# Tuning an antibody against an archaeal EF1B domain

The target is the translation elongation factor EF1B beta/delta subunit guanine nucleotide exchange domain-containing protein from Ignisphaera aggregans.

Target sequence: MYIQNIKREKYINIFVLLKESENLKDLIKIIDSICIPKLCKYDIKKSFIDNFIYIKVYSVASPLKDFKQEVEKALEKLKDYISWMKVEVIEVK

Starting antibody Fv, numbered sequentially along each chain: VH: QVQLVQSGAEVKKPGASVKVSCKASGYPVLLANIHWVRQAPGQGLEWMGRILPKYGDIKYAPRLQDRVTMTRDTSTSTVYMELSSLRSEDTAVYYCASLPTKLHYWGQGTTVTVSS VL: DVVMTQSPLSLPVTLGQPASISCKSSQSLLNDYLGNRLNWFQQRPGQSPRRLIYQASNRDPGVPDRFSGSGSGTDFTLKISRVEAEDVGVYYCLQSVKSPYLFGQGTRLEIK

Computed backbone of the complex, before any changes:
């Protein structure tokens, strides 16, 4: 009998193309404003292009759909600094 | 083999305009900023502005913002810089450049001479 | 504006000897995530500029290892360990922290 210990991996991918790389600090402030109160964690992945930013957010306690919407709403504060963005819910079984 | 290939030399009279093209080939540079930099004879490098070709986001150097216009044509991977109300001090070599963190490309330069 | 100041502006060097070029910024160029936003360029006579160093200390592909960059924050140095004849030209630093992206004034390196 095989008993496999399957854990669900739940995280959010945030992709942002900033108009200027200097605004990365403002992006991080927005992510911190969400993750510090909610105790989520994130990794910032450097890309080939300085102003293209990938952030992986994990240890999210709230439903991922609601968290995605909260992130999208918070990023509206930076809309004048963002050329493109995408927020993805990832759930790996 | 990314290349930035610029249009040819121009001779203009004071008060005219010049439009320099910069065509990117090879690597898709549409997500990277393309910068315009000029150099007057015997002088240093002056940043003129940048454009993000895919989305058309533009930033001009404040010193030139009333006379410079940057545009793009994404279907040909070409960006343009137009400088109006030309003066003799605008005589320079004009460069386009793409400067991502780990890769960089400069055009060959376009000489613009403004003389009466 | 983040102003870049280079010294010296003229640098005569004996072939085979080391050379050192200083670049200072009016504000810190250090980004916690992107590193120091400082680039070094070489312009040989009659040629387009060529980037030598990015993020203050990383050599671009094809740049000889006699070129090195160092420094952090506001003070940066480009060094050439042994100057060769082909190193003649003008060297510029450039900040990429915020627009307008200002170059240093340039350092003219010549063989004396």
């Amino acid at each position: 009998m095989y008993i496999q210990n399957i854990k669900r991996e739940k995280y959010i991918n945030i992709f942002v193309l900033l108009k200027e790389s200097e605004n990365l600090k403002d992006l991080i402030k927005i992510i911190d404003s969400i993750c510090i109160p909610k105790l989520c964690k994130y990794d910032i992945k450097k890309s080939f292009i300085d102003n293209f930013i990938y952030i992986k957010v994990y240890s999210v306690a709230s439903p991922l759909k609601d968290f995605k919407q909260e992130v999208e709403k918070a990023l509206e504060k930076l809309k004048d600094y963002i050329s493109w963005m995408k927020v993805e819910v990832i759930e790996v079984k | 083999q990314v290349q930035l290939v610029q249009s040819g030399a121009e001779v203009k009279k004071p008060g005219a305009s010049v439009k320099v093209s910069c065509k990117a080939s090879g690597y898709p540079v549409l997500l990277a900023n393309i910068h315009w930099v000029r150099q007057a004879p015997g002088q240093g490098l002056e940043w003129m502005g940048r454009i993000l070709p895919k989305y058309g986001d533009i930033k001009y150097a404040p010193r030139l913002q009333d006379r410079v216009t940057m545009t793009r044509d994404t279907s040909t991977s070409t960006v343009y810089m137009e400088l109006s109300s030309l003066r003799s001090e605008d005589t320079a070599v004009y460069y386009c450049a793409s400067l991502p963190t780990k890769l960089h490309y400069w055009g060959q330069g376009t000489t613009v001479t403004v003389s009466s | 504006d983040v102003v870049m100041t280079q010294s010296p502006l003229s640098l005569p060097v004996t072939l085979g000897q080391p050379a050192s070029i200083s670049c200072k910024s009016s504000q810190s160029l250090l980004n916690d995530y992107l590193g120091n936003r400082l680039n070094w360029f070489q312009q040989r006579p009659g040629q387009s500029p060529r980037r030598l160093i990015y993020q203050a200390s990383n050599r671009d592909p094809g740049v000889p290892d006699r070129f090195s960059g160092s420094g952090s924050g506001t003070d940066f140095t480009l060094k050439i360990s042994r100057v060769e004849a082909e190193d003649v030209g003008v060297y510029y630093c450039l900040q990429s922290v915020k627009s307008p992206y200002l170059f240093g004034q340039g350092t003219r390196l010549e063989i004396k």

All structures and binding effects here are predicted rather than measured, and they may be mistaken.

## The first and second heavy-chain loops

Q: Is the variant with D to Y at heavy-chain position 57 a predicted improvement over its parent, the starting design?

A: No, it is a predicted step backward. This CDR-H2 mutation trades a small acidic side chain for a large aromatic one. Neither design can be placed reliably on the target, so no contact explains the decline. D57 stays.

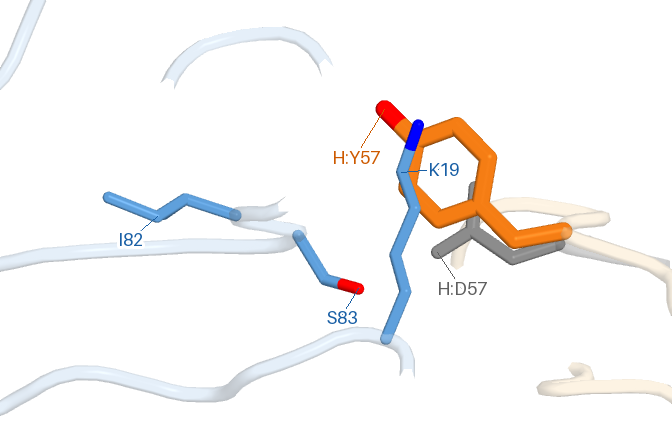
Heavy-chain D to Y at position 57, with the old side chain gray, the new one orange, and target K19, I82 and S83 blue. These views use one predicted model apiece and draw its polar contacts as dashes; the text follows the consensus of the predictions, so the two can differ.

Q: How would you rate Y to L at heavy-chain position 55 with S to D at light-chain position 96: helps, hurts, or neutral?

A: Neutral, by prediction. Unlike its parent, this variant has a credible position on the target. In CDR-H2, the leucine rests against target S83 and W84, while in CDR-L3 the aspartate's backbone hydrogen-bonds to target S21. These contacts bring no clear advantage, and neither mutation is kept.

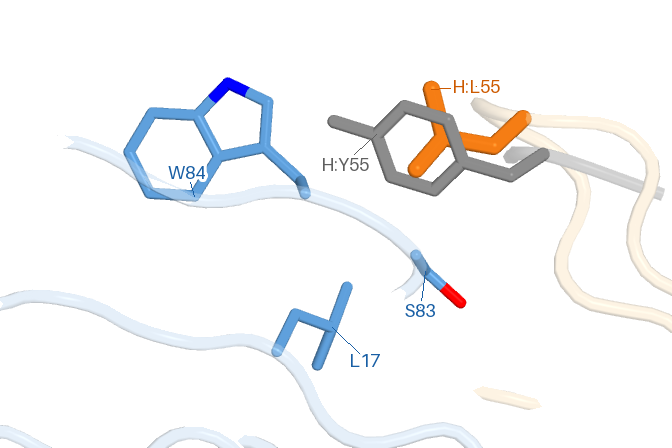
Heavy-chain Y to L at position 55, with target L17, S83 and W84.

Q: If you try N to S at heavy-chain position 33, what do you anticipate for binding?

A: Essentially no predicted change. The CDR-H1 side chain becomes shorter but stays polar. How the antibody sits is uncertain both before and after, and the parent is retained.

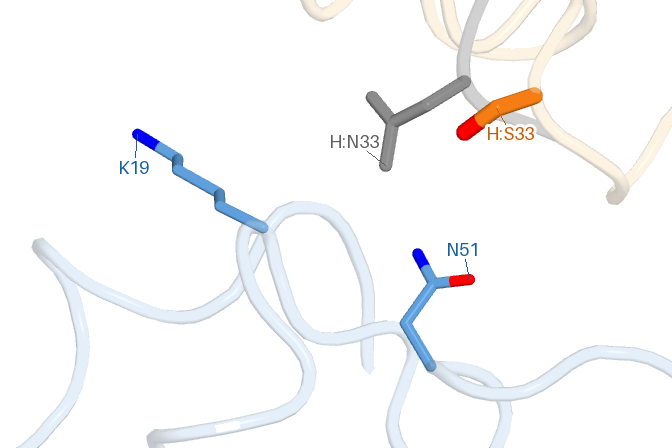
Heavy-chain N to S at position 33, with target K19 and N51.

## The light-chain loops and their heavy-chain neighbours

Q: Which direction does predicted binding move with Y to R at light-chain position 33?

A: Downward. An aromatic ring in CDR-L1 gives way to a flexible, positively charged side chain. Tyrosine may supply something arginine cannot, but without a dependable model of either complex, the cause remains open. Y33 stays.

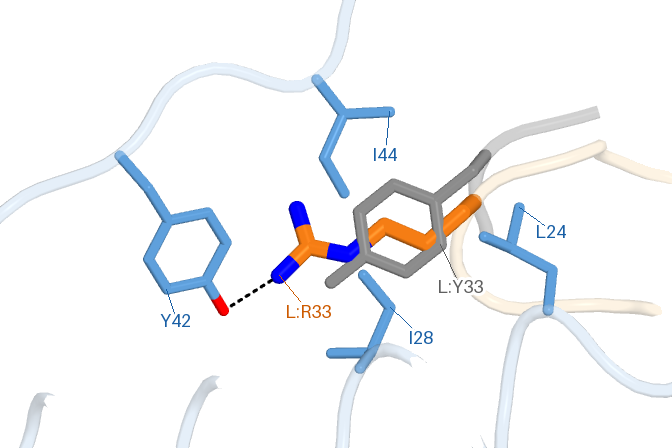
Light-chain Y to R at position 33, with target L24, I28, Y42 and I44.

Q: Does L to S at heavy-chain position 31, together with L to Y at heavy-chain position 103, improve binding?

A: No, it makes predicted binding worse. CDR-H1 loses a hydrophobic side chain while CDR-H3 gains a bulkier one. There are no trustworthy contacts to compare, and either mutation could be responsible. Both leucines remain.

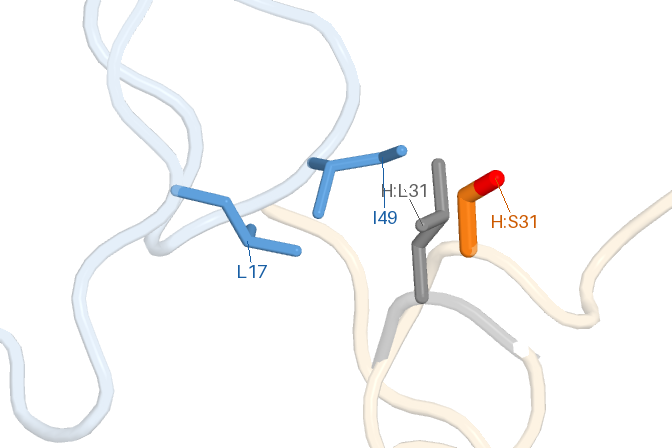
Heavy-chain L to S at position 31, with target L17 and I49.

Q: Could you check whether T to K at heavy-chain position 101, with K to P at light-chain position 98, gives the target a stronger predicted partner than the parent?

A: No, the prediction is a weaker one. CDR-H3 gains a positive charge, and CDR-L3 swaps one for a proline that restricts its backbone. The docking is too uncertain to explain the loss, and the pair is dropped.

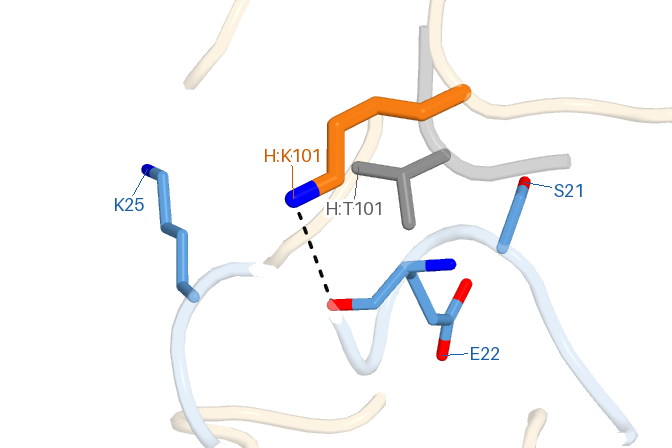
Heavy-chain T to K at position 101, with the parent overlaid on the variant's pose beside target S21, E22 and K25.

Q: Is the variant with Y to F at light-chain position 33 an improvement over the parent?

A: No, it is modelled as a step backward and is discarded. Phenylalanine keeps the ring and removes only the hydroxyl. Since arginine also does worse here, the position seems to prefer tyrosine specifically, though no reliable contacts show why.

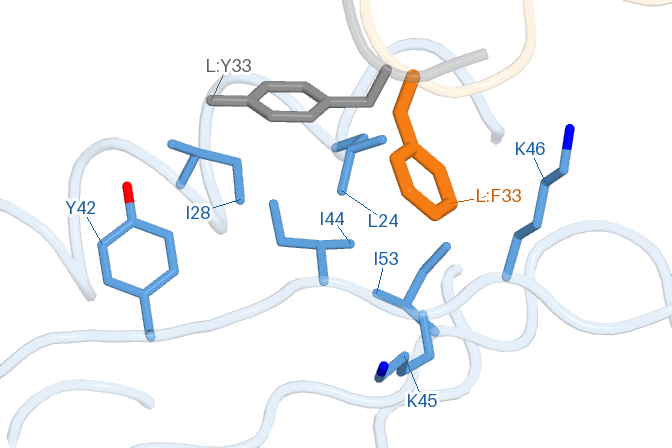
Light-chain Y to F at position 33, with target residues including L24, I28, I44 and K46.

Q: Rate Y to W at heavy-chain position 55: helps, hurts, or neutral?

A: It hurts predicted binding. The larger ring system may be harder to accommodate in CDR-H2, but that is a guess, because neither complex is well defined. The starting design is still the parent.

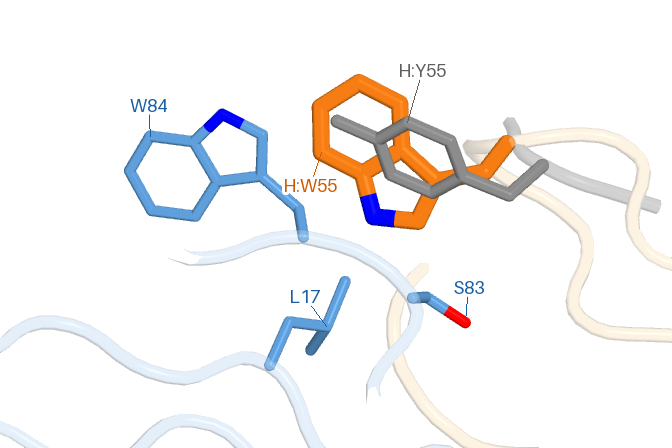
Heavy-chain Y to W at position 55, with target L17, S83 and W84.

Q: If you try K to Y at heavy-chain position 102 with L to Y at light-chain position 34, what outcome do you anticipate?

A: An improvement in predicted binding. Where the parent has no settled position, this variant docks convincingly. Heavy-chain Y102 in CDR-H3 lies against target F48. Light-chain Y34 in CDR-L1 touches target S21, L24, K46 and D50, and hydrogen-bonds to the backbone of D50.

Tyrosine offers both a broad ring and a polar tip, which plausibly suits this mix of hydrophobic and polar neighbours. The mutations arrive together, so neither can take sole credit. Both pass into the new parent.

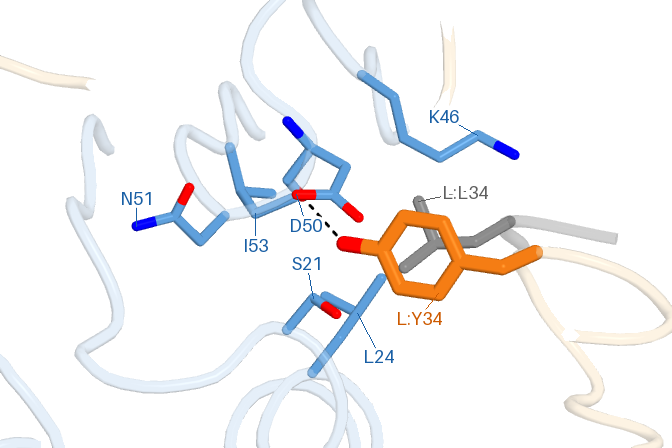
Light-chain L to Y at position 34, with target S21, L24, K46, D50, N51 and I53.

## Around the target loop from F48 to N51

Q: Which direction does predicted binding move with N to S at heavy-chain position 33 in this new parent?

A: Nowhere; it stays about flat. Asparagine only grazes target K19 and N51, and serine grazes N51 alone. Elsewhere, heavy-chain Y55 gains a hydrogen bond to target W84 but stops packing against S83, and heavy-chain L52 loses its packing with target L17. These shifts may offset one another. N33 stays.

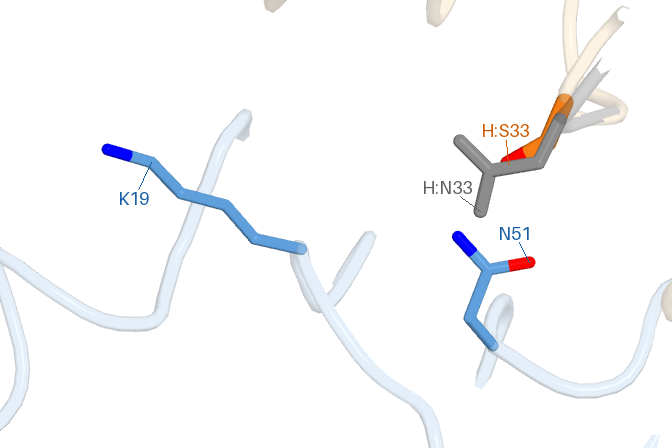
Heavy-chain N to S at position 33, shown beside target K19 and N51.

Q: Does P to N at heavy-chain position 100 improve binding to the target?

A: Yes, and the predicted gain is large. The CDR-H3 proline only brushes target F48, I49 and D50. Asparagine packs against D50 and hydrogen-bonds to the backbones of F48 and D50. Further hydrogen bonds appear, from heavy-chain N33 to the backbone of target K19, from the heavy-chain T101 backbone to target D50, and from light-chain S99 to target E20.

A target loop often leaves backbone groups free for pairing, and an amide side chain can meet them where proline's ring cannot. Removing proline may also let CDR-H3 settle more closely. This variant becomes the parent.

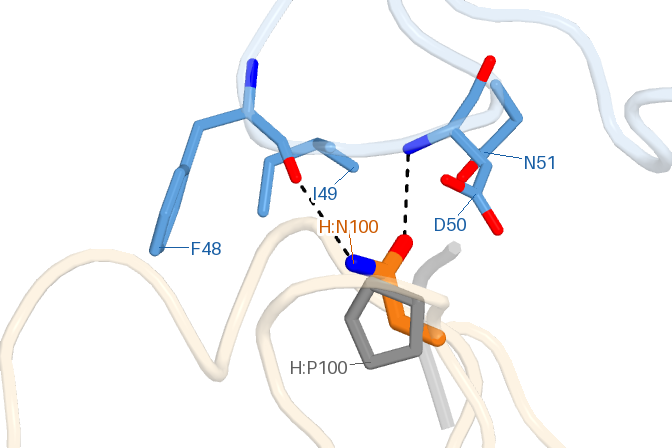
Heavy-chain P to N at position 100, with target F48, I49, D50 and N51.

## The target patches around W84 and L24

Q: Could you check whether Y to F at heavy-chain position 55, with Y to W at light-chain position 34, makes a stronger predicted partner?

A: No, an equivalent one. Heavy-chain F55 covers target L17, S83 and W84 as tyrosine does, suggesting that this packing needs no hydroxyl. Light-chain W34 keeps target S21, L24 and K46 and reaches I53, but gives up the hydrogen bond to the D50 backbone. The bond from heavy-chain N33 to target K19 also goes. Extra packing may balance the lost bonds, and neither mutation is carried forward.

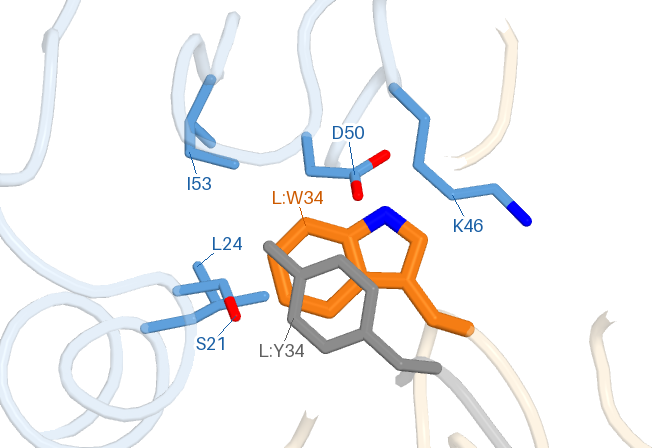
Light-chain Y to W at position 34, with target S21, L24, K46, D50 and I53.

Q: Is the variant with Y to G at heavy-chain position 55 an improvement over the parent?

A: Yes, a predicted improvement. Tyrosine lies across target L17, S83 and W84, whereas glycine hardly reaches S83. However, neighbouring heavy-chain K54 now packs against L17 and W84, and its backbone hydrogen-bonds to S83. The gain comes despite losing heavy-chain A32's packing with target I49, heavy-chain N100's bond to the target F48 backbone, and light-chain Y101's bond to target E20.

Glycine may give the loop room or flexibility to bring K54 in, which leucine, phenylalanine and tryptophan would not offer. G55 joins the parent.

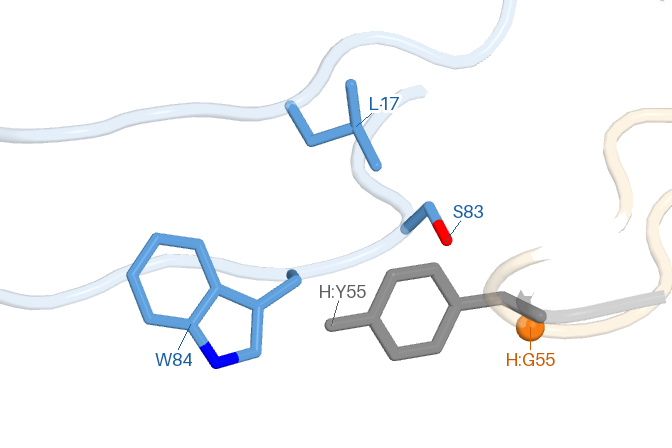
Heavy-chain Y to G at position 55, with target L17, S83 and W84.

## The side chains of target F48 and I49

Q: Rate P to L at heavy-chain position 28: helps, hurts, or neutral?

A: Neutral in the prediction. This CDR-H1 proline sits against target I49, while leucine only skims F48 and I49. Heavy-chain A32 regains its contact with I49, perhaps compensating, and heavy-chain N100 loses its bond to the target D50 backbone. A larger hydrophobic side chain does not automatically pack more closely. P28 stays.

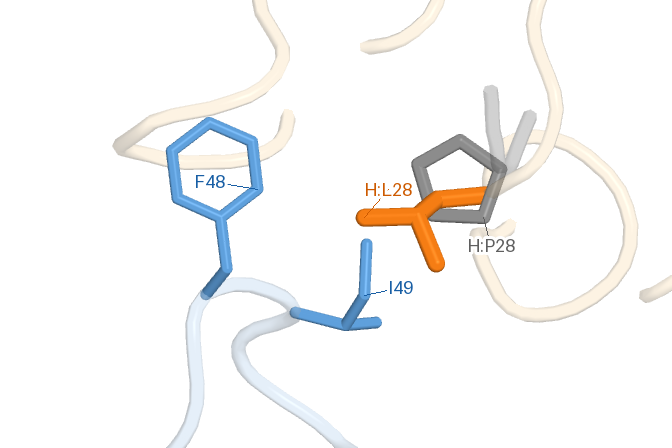
Heavy-chain P to L at position 28, with target F48 and I49.

Q: If you try Y to V at heavy-chain position 102, what do you anticipate?

A: Essentially no change in computed binding. Valine still packs against target F48, so that contact does not seem to require a ring. Heavy-chain L103 adds a backbone-to-backbone hydrogen bond with F48, without a clear overall benefit. The parent keeps Y102.

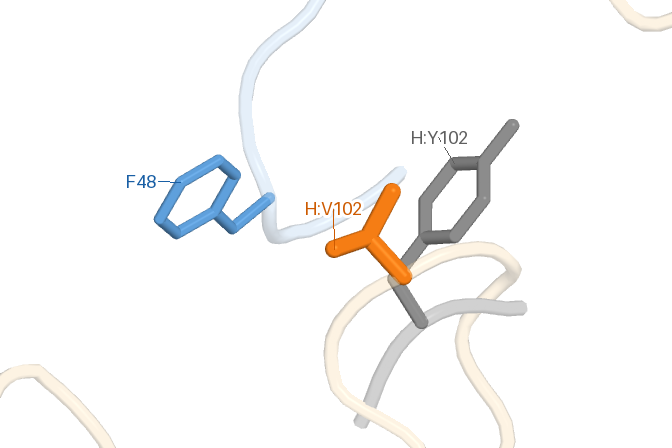
Heavy-chain Y to V at position 102, with target F48.

Q: Which direction does predicted binding move with Y to L at heavy-chain position 102?

A: It stays about level. Leucine also meets target F48, while heavy-chain P28 loses its packing with target I49. Since tyrosine, valine and leucine fare alike, nonpolar surface probably matters more here than exact shape. The parent is unchanged.

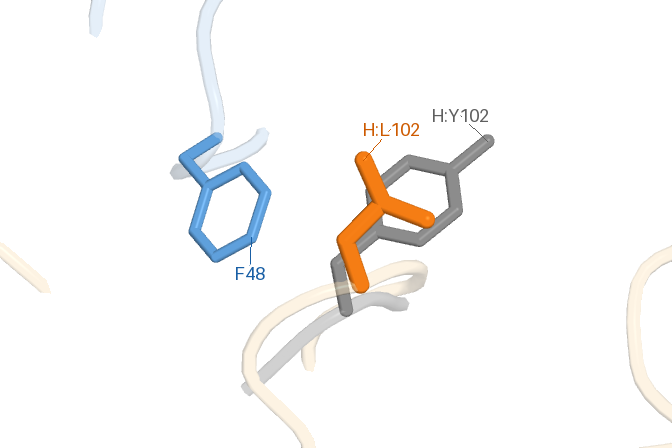
Heavy-chain Y to L at position 102, with target F48.

## The target helix at E22

Q: Does K to R at light-chain position 98 improve binding to the target?

A: No, it is predicted to be roughly neutral. The CDR-L3 lysine rests against target E22. Arginine keeps that contact and adds a salt bridge, and light-chain Y33 gains packing with target K25. The contacts do not explain the flat result, although salt bridges often repay little more than the cost of shedding water. K98 stays.

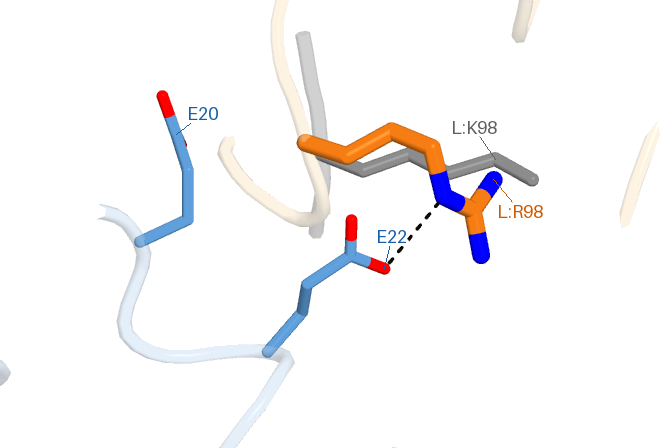
Light-chain K to R at position 98, with target E20 and E22.

## The whole interface

The best design carries Y to G at position 55, P to N at position 100 and K to Y at position 102 in the heavy chain, plus L to Y at light-chain position 34. Its predicted binding is far better than the starting design's, and its interface is modelled with confidence.

Final sequence: VH: QVQLVQSGAEVKKPGASVKVSCKASGYPVLLANIHWVRQAPGQGLEWMGRILPKGGDIKYAPRLQDRVTMTRDTSTSTVYMELSSLRSEDTAVYYCASLNTYLHYWGQGTTVTVSS VL: DVVMTQSPLSLPVTLGQPASISCKSSQSLLNDYYGNRLNWFQQRPGQSPRRLIYQASNRDPGVPDRFSGSGSGTDFTLKISRVEAEDVGVYYCLQSVKSPYLFGQGTRLEIK

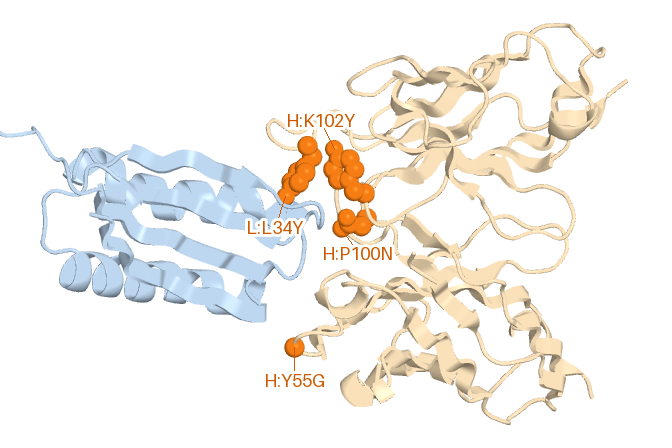
The final complex, with the target pale blue, the binder pale orange, and side chains that differ from the start as orange spheres.

The predictions favor a binder that pairs with the backbone of the target loop around D50. Asparagine at heavy-chain position 100 gives the largest gain, and tyrosine at light-chain position 34 bonds to the same backbone. Heavy-chain T101 and light-chain R37 also engage D50, through hydrogen bonds and a salt bridge respectively.

Around this polar centre, the models favor nonpolar packing. Tyrosine, valine or leucine at heavy-chain position 102 can cover target F48, while heavy-chain P28 and L31 meet target I49. Light-chain Y33 lies against target L24, I28 and I44. Near target L17 and W84, glycine is preferred at heavy-chain position 55, leaving the packing to heavy-chain L52 and K54.

Complementary charges complete the modelled interface, with heavy-chain D57 paired to target K19 and heavy-chain R50 to target E20.

Judged on the uncertainly docked starting design, the predictions discourage tyrosine at heavy-chain position 57, tryptophan at heavy-chain position 55, and arginine or phenylalanine at light-chain position 33. They also disfavor heavy-chain S31 combined with Y103, and heavy-chain K101 combined with light-chain P98. Overall, they favor backbone hydrogen bonding at the target's loop, nonpolar cover beside it, and a compact CDR-H2 near target W84.